The target was YncA, a bacterial N-acyltransferase. Its site combined the N-terminal strand, part of a second strand and the face of a nearby helix.

Target sequence: MKLRQYQSKDCGGMSELFYDTVHTVNRRDYTEEQICAWADGHVDPDVWNRSFLEHFTVIAEDNGTLVGFGDMAKDGYLDRLYVHRDHQGKGIGRALCDCMEQWYREKGMAGDRDGSPHEVTSDTATSHRAMPHRVTTHASITARPFFEQRGYRVVKEQQVERSGQMLTNYVMVKDL

Starting minibinder, 64 residues: MKTKYVVAIVTDKDGNEVEYVIYYDEDTLDEALDLLRAFLEGYVRGRGVSKIKRVRIELREEDE

Co-folded model of the target and the binder:
């Protein structure tokens, strides 16, 4: 498998992978109405392209075919993780998360050479410590076991509204 | 038109390969190499160095 950086030309294929994965893989844990509300086929390409460019976004390919992607915001929010239905269980999700988690662990390597002011912390006995880099994600019912195996823990179950449907997800965190 | 990238190819002891690709231009090679190092560390942290048979790092150019 090949892991590479996002380019704007990938956006259309990523939207298709998102739609196909939700409508096939996530169907086992959600109703048809919930699936259609989650992925209705009407992704705004300019909004998605802008978010992927602002995030750390990794593409997985197999023989030139897009088979997965993930993106993480600069604050450690793992926003999206999708793996093609026919490529499940092949370590693609693991490889994507290894890249995103390590990038965030080393946050701002490319742009952080000037010493980010918000990273100055001290450690004293009994005082609060500098927080480790905490990754947060809102995991679907389908994805929760995957994130648990990676050392994430559930901190909240929630219902989110999408196009008139209520979908369960889990706020999960990992301290890197 | 040439696309420039740095690549790391990790071969494990079972013969599986993972290829990490980072694009760069005249001003961003250092940043690309730093990110490539981070990706290799992510692989090692997730899989263990004992799983690695070979790592190869190359600078490449390709026509688009």
């Amino acid at each position: 498998m090949k892991l590479r950086q996002y380019q704007s030309k990938d956006c259309g294929g990523m939207s298709e992978l998102f739609y196909d994965t939700v409508h096939t893989v996530n169907r086992r844990d959600y109703t048809e109405e919930q699936i259609c509300a989650w992925a209705d086929g009407h992704v705004d390409p300019d909004v998605w392209n802008r978010s992927f460019l602002e995030h750390f976004t990794v593409i997985a390919e197999d023989n030139g075919t897009l088979v997965g992607f993930g993106d993480m915001a600069k604050d450690g929010y793992l926003d999206r993780l999708y793996v093609h239905r026919d490529h499940q269980g092949k370590g693609i999700g693991r490889a994507l998360c290894d890249c995103m988690e390590q990038w965030y662990r080393e946050k701002g390597m490319a742009g952080d050479r000037d010493g980010s002011p918000h990273e100055v912390t001290s450690d004293t006995a009994t005082s609060h410590r500098a927080m480790p880099h905490r990754v947060t994600t809102h995991a679907s019912i389908t994805a929760r076991p995957f994130f648990e195996q990676r050392g994430y823990r559930v901190v909240k179950e929630q219902q989110v509204e999408r196009s008139g449907q209520m979908l369960t997800n889990y706020v999960m965190v990992k301290d890197l | 038109m040439k696309t420039k990238y740095v690549v790391a190819i990790v071969t494990d002891k079972d013969g599986n390969e993972v290829e990490y690709v980072i694009y760069y231009d005249e001003d961003t090679l250092d940043e690309a190499l730093d990110l490539l190092r981070a990706f290799l560390e992510g692989y090692v942290r997730g899989r263990g160095v004992s799983k690695i048979k070979r790592v190869r790092i190359e600078l490449r150019e390709e026509d688009e």

Every structure and every effect on binding described here was computed, and none was measured.

In the starting model, the binder's second strand paired with the target's N-terminal strand, with backbone hydrogen bonds running from binder E17, E19 and V21 to target M1 and L3. The binder's first helix lay across target F56 and the helix bearing R94, C99, Q102, R105 and E106. Each change was made to the best design so far and compared with it.

Y23S in the binder gave a design predicted to be on par with the start. Y23, on the second strand, had rested against target R4 and Q7 and made a backbone hydrogen bond to Q5. Serine kept that bond but gave up the packing, and binder V21 also lost contact with R4. The aromatic ring apparently added little, and the starting design stayed in place.

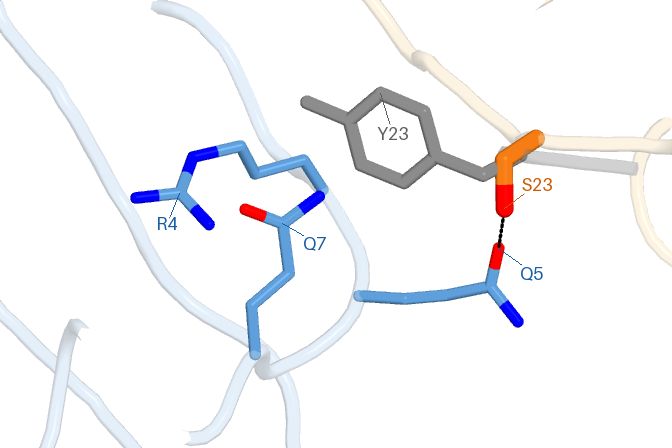
Y23S beside target R4, Q5 and Q7, with the old side chain in gray, the new one in orange and target residues in blue. Only one of the repeated predictions is pictured each time, with dashes for its possible hydrogen bonds; a bond that most other predictions lack is treated as absent in the text.

In the model, F39I rendered the binder far less sticky toward the target. F39, on the first helix, had sat against target F56 and C99, and with isoleucine the binder could not be placed reliably. Isoleucine is also hydrophobic, but it is shorter and branches next to the backbone, so it may have lacked the reach or shape for this patch.

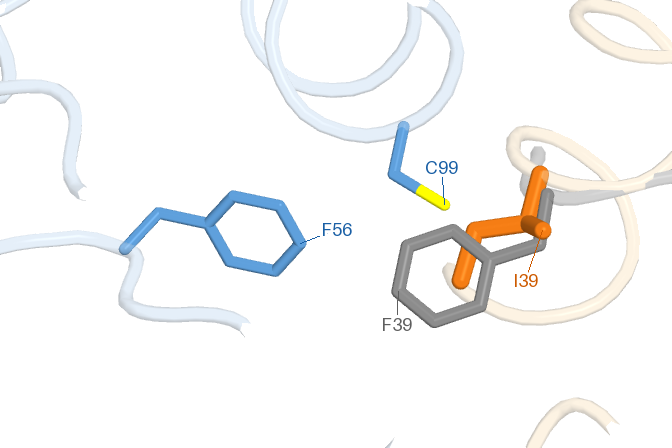
F39I with target F56 and C99.

Modeling suggested that, upon E41T, the binder lost affinity for the target. E41, on the same helix, had touched target Q102 and hydrogen-bonded to it, while lying near the like charge of E106. Threonine removed that repulsion and still touched Q102, but lost the bond. This loss, or threonine's weaker preference for helices, may have outweighed the relief.

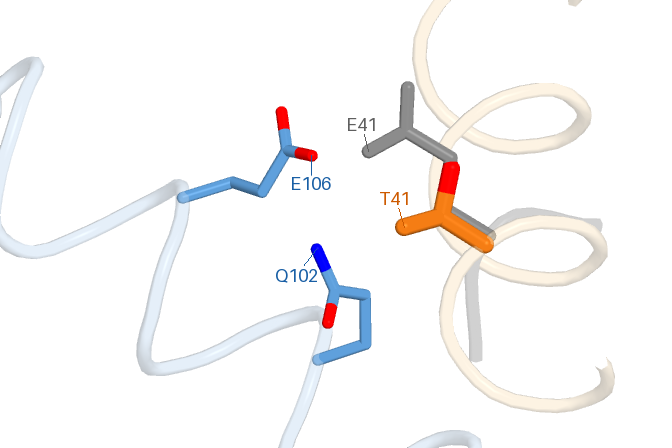
E41T with target Q102 and E106.

For R37Y, predicted affinity was sharply down. R37, also on the first helix, had formed a salt bridge with target E106, and the variant had no dependable bound structure. Tyrosine carries no positive charge to pair with the glutamate, which is a plausible reason for the drop.

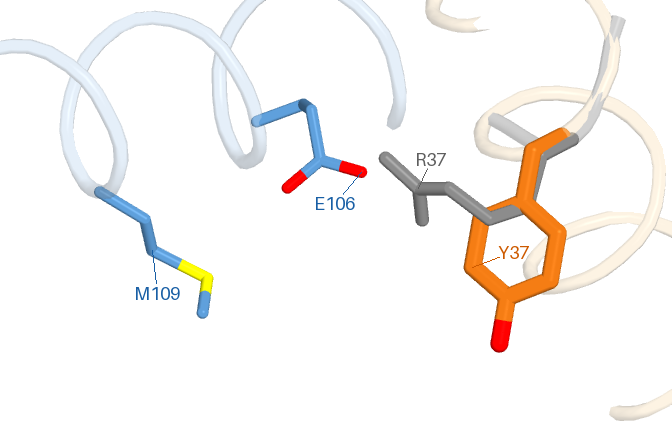
R37Y with target E106 and M109.

With R45K, the modeled association with the target seemed to deteriorate greatly. R45, late in the first helix, had hydrogen-bonded to target Q102 and lain against R105 despite their like charges. Lysine preserved the charge, yet the binder's placement became uncertain. The position probably depended on arginine's flat guanidinium group, which offers several hydrogen bond donors and can stack against another arginine.

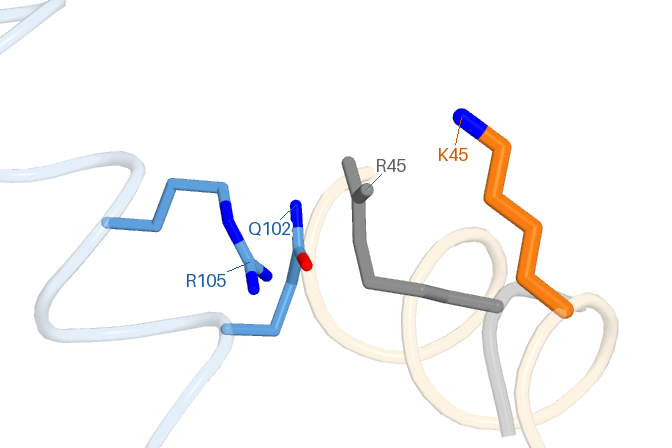
R45K with target Q102 and R105.

Y23A was evaluated for its effect on binding, and the computed call was neutral. Alanine only grazed target Q5, lacking the tyrosine's backbone hydrogen bond there and its contacts with R4 and Q7. Binder V21 again parted from R4. Together with the serine result, this suggested that this end of the strand tolerated small side chains, and Y23 was retained.

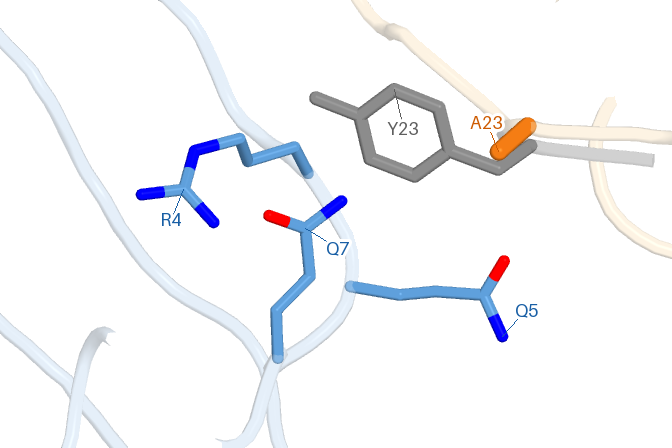
Y23A with target R4, Q5 and Q7.

I22F gave what was predicted to be a poorer binder than the best design so far. I22, on the second strand, had only brushed target Q5, and phenylalanine made no lasting contact with the target. Farther along the strand, the backbone hydrogen bond between binder E17 and target M1 disappeared. The larger ring may have disturbed the binder's own packing and shifted the strand pairing.

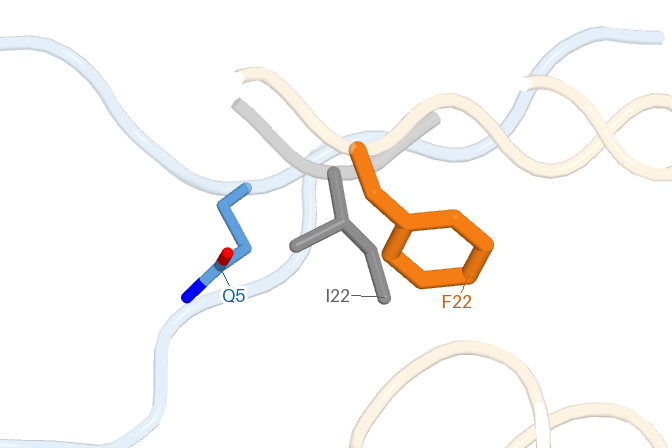
I22F with target Q5.

I22R made the binder much less sticky in the prediction. The isoleucine's faint contact with target Q5 could hardly account for this, and the variant yielded no trustworthy complex to inspect. As with phenylalanine, the cause may have lain within the binder, where a long, charged side chain could have unsettled the support for the strand.

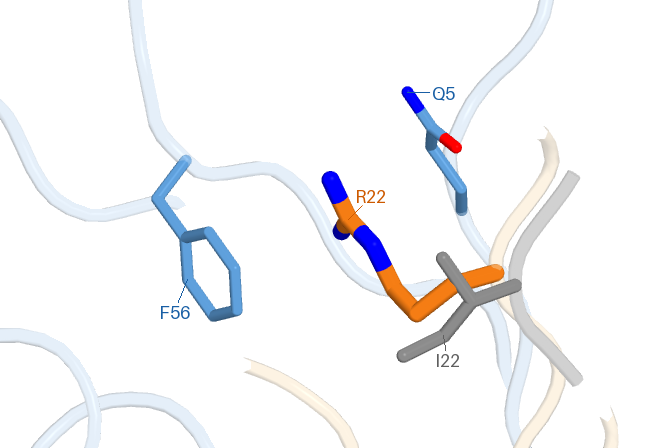
I22R with target Q5 and F56.

Modeling indicated that, upon R45P, the binder lost much of its affinity. No reliable binding geometry replaced the one in which R45 had met target Q102 and R105. Proline cannot reproduce the arginine's interactions, and it also lacks the backbone hydrogen bond donor that a helix uses. Since lysine had also fared very badly, losing arginine may have been reason enough.

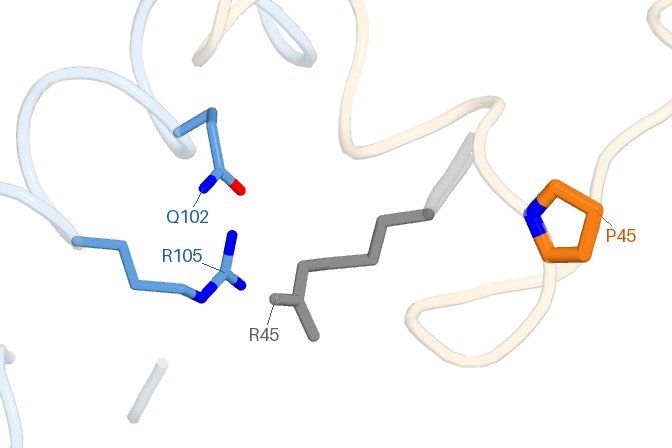
R45P laid onto the earlier design's pose, with target Q102 and R105.

For E41L, the affinity prediction pointed down. Leucine removed the negative charge near target E106 but could not make the glutamate's hydrogen bond to Q102, and its own contacts were left uncertain. Because leucine suits helices well, the missing polar group was a better shared explanation for this design and E41T than helix preference.

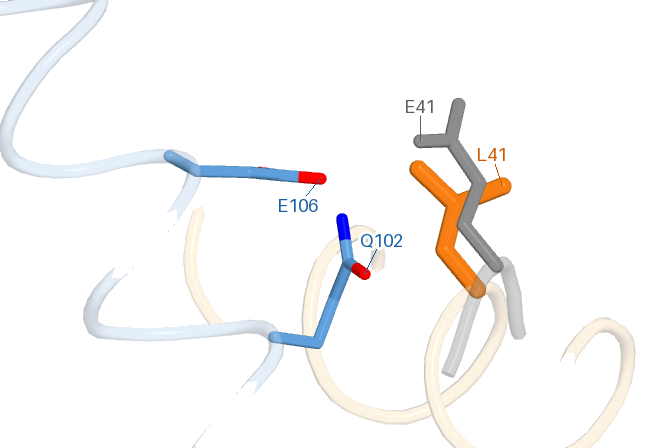
E41L with target Q102 and E106.

With L35F, the predicted association appeared to weaken severely. L35, on the first helix, had nestled against target Q5 and F56, close to the paired strands. The model could not settle on a bound arrangement for the variant. A rigid aromatic ring may simply have been too bulky for the space that leucine occupied.

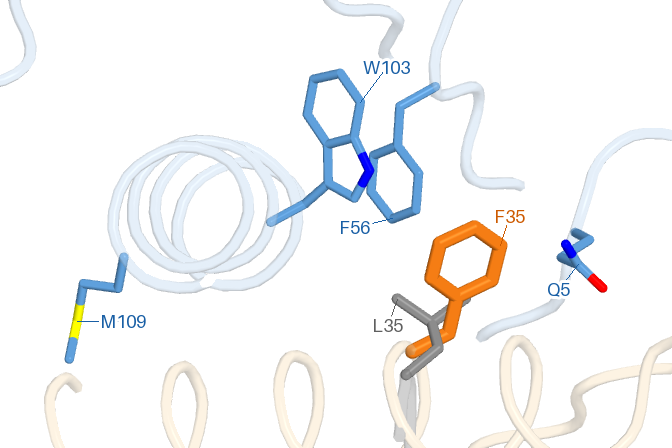
L35F with target Q5, F56, W103 and M109.

F39M was assessed for its effect on binding, and the computed call was favorable. Methionine touched the same target residues as phenylalanine, F56 and C99, so the contacts alone did not explain the gain. Its long, unbranched and flexible side chain may have fitted this hydrophobic patch more comfortably. F39M was carried forward as the best design so far.

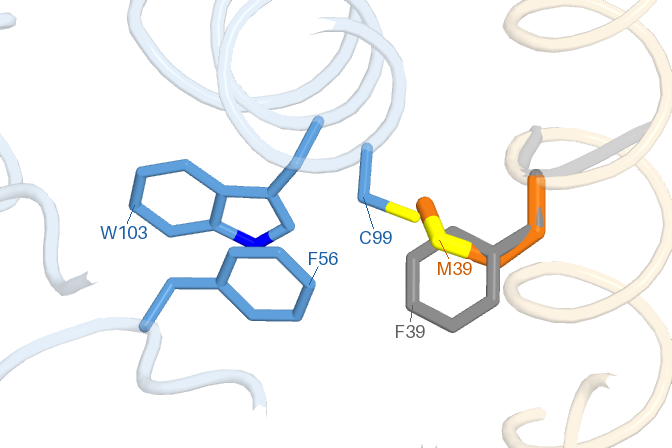
F39M with target F56, C99 and W103.

M39L gave a binder expected to be poorer than the F39M design. Leucine stayed against target C99 but no longer reached F56. Like isoleucine earlier, it offered a shorter, branched side chain, which supported the idea that reach and shape mattered here beyond hydrophobicity. Methionine was kept.

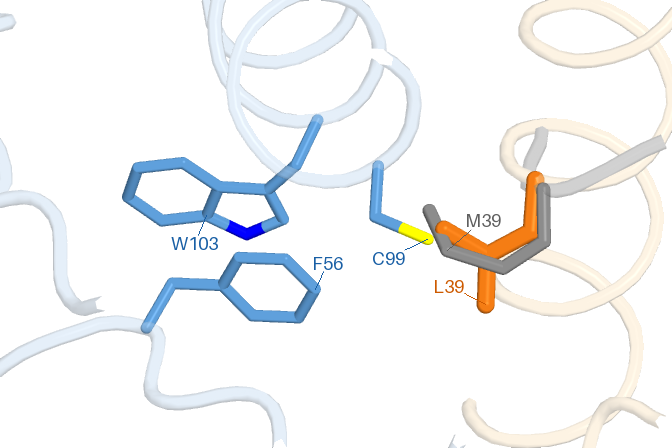
M39L with target F56, C99 and W103.

As modeled, S50V left the binder less sticky toward the target. Position 50 lay in a binder loop, where neither residue made steady contact with the target, but the hydrogen bond from binder E41 to target Q102 was lost. The effect was presumably indirect, with the branched valine perhaps altering the loop and nudging the preceding helix.

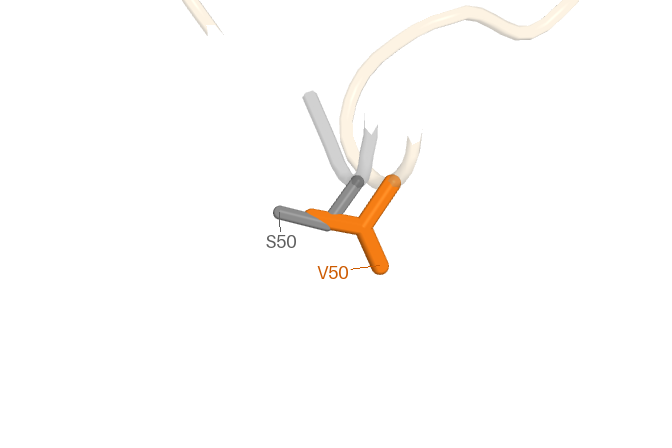
S50V, with no target residue close enough to be drawn.

Modeling suggested that, upon R47A, the binder retained its affinity. R47, at the end of the first helix, had leaned against target R94, bringing two positive charges together. Alanine made no persistent contact, so the lost packing and the relieved repulsion may have canceled out. The change was not carried forward.

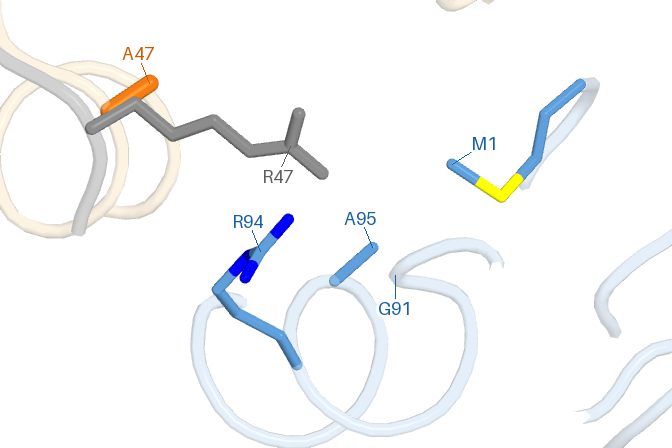
R47A with target M1, G91, R94 and A95.

For A38I, predicted affinity was up. A38, on the first helix, had touched only target E106, whereas isoleucine reached Q102, W103, E106 and K107. Binder D34 also gained a salt bridge to target K107, although binder M39 lost its contact with F56. The larger hydrophobic side chain probably filled room left open against the target helix, and F39M+A38I became the best design so far.

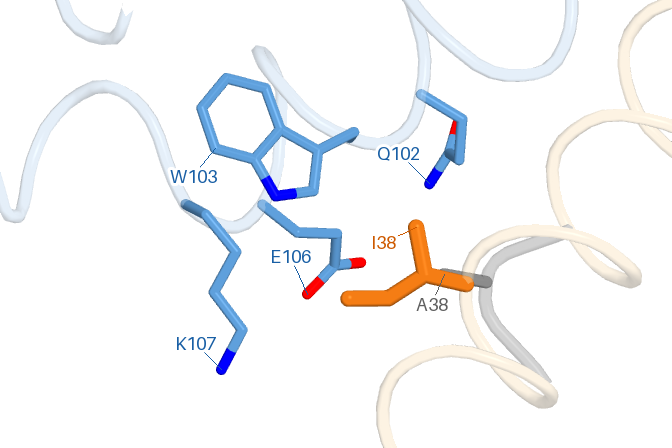
A38I with target Q102, W103, E106 and K107.

With V18M, the computed association seemed to improve. In the F39M+A38I design, V18 on the second strand had made only glancing contact with target M1, while methionine settled against it. The longer nonpolar side chain may have added hydrophobic contact beside the backbone bonds joining the two strands. This change was kept.

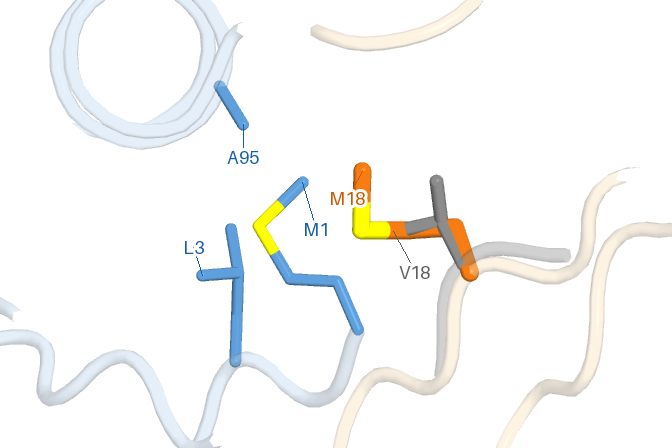
V18M with target M1, L3 and A95.

The best design overall was V18M+A38I+F39M. It was predicted to bind far better than the start, and its interface was modeled with confidence.

Final sequence: MKTKYVVAIVTDKDGNEMEYVIYYDEDTLDEALDLLRIMLEGYVRGRGVSKIKRVRIELREEDE

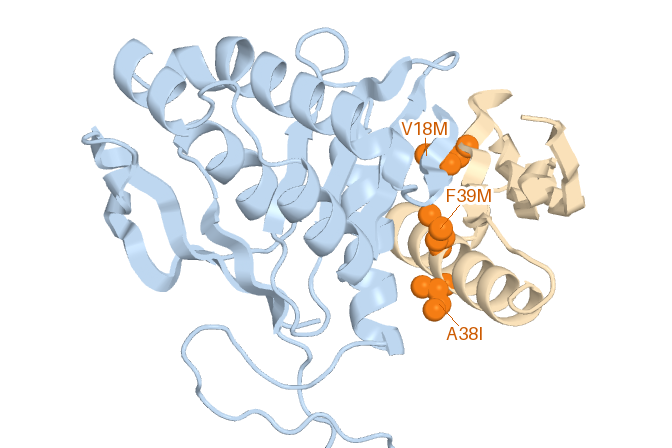
The whole final complex, with the target in pale blue, the binder in pale orange and the side chains changed by V18M+A38I+F39M as orange spheres.

The predictions favored a binder that paired a strand with the target's N-terminal strand and laid a helix against the neighboring surface. On the strand, binder E17, E19 and V21 supplied backbone hydrogen bonds to target M1, L3 and Q5, and binder Y20 covered target L3 and C99, though none of these four was varied. A long nonpolar side chain was preferred at binder position 18, next to target M1. On the helix, the favored hydrophobic set was leucine at 35 against target F56, isoleucine at 38 against W103 and its neighbors, and flexible methionine at 39 against C99. Around that set, the predictions favored arginine at 37 to pair with target E106, arginine at 45 to meet Q102 and R105, and glutamate at 41 beside Q102, although the glutamate's hydrogen bond was absent from the final model.

Small side chains were tolerated at binder positions 23 and 47. The changes to avoid, by these predictions, were an aromatic ring at 35, shorter branched residues at 39, uncharged replacements at 37 or 41, and giving up arginine at 45, even for lysine. Phenylalanine or arginine at 22 and valine at 50 were also disfavored, even though those positions made little or no contact with the target.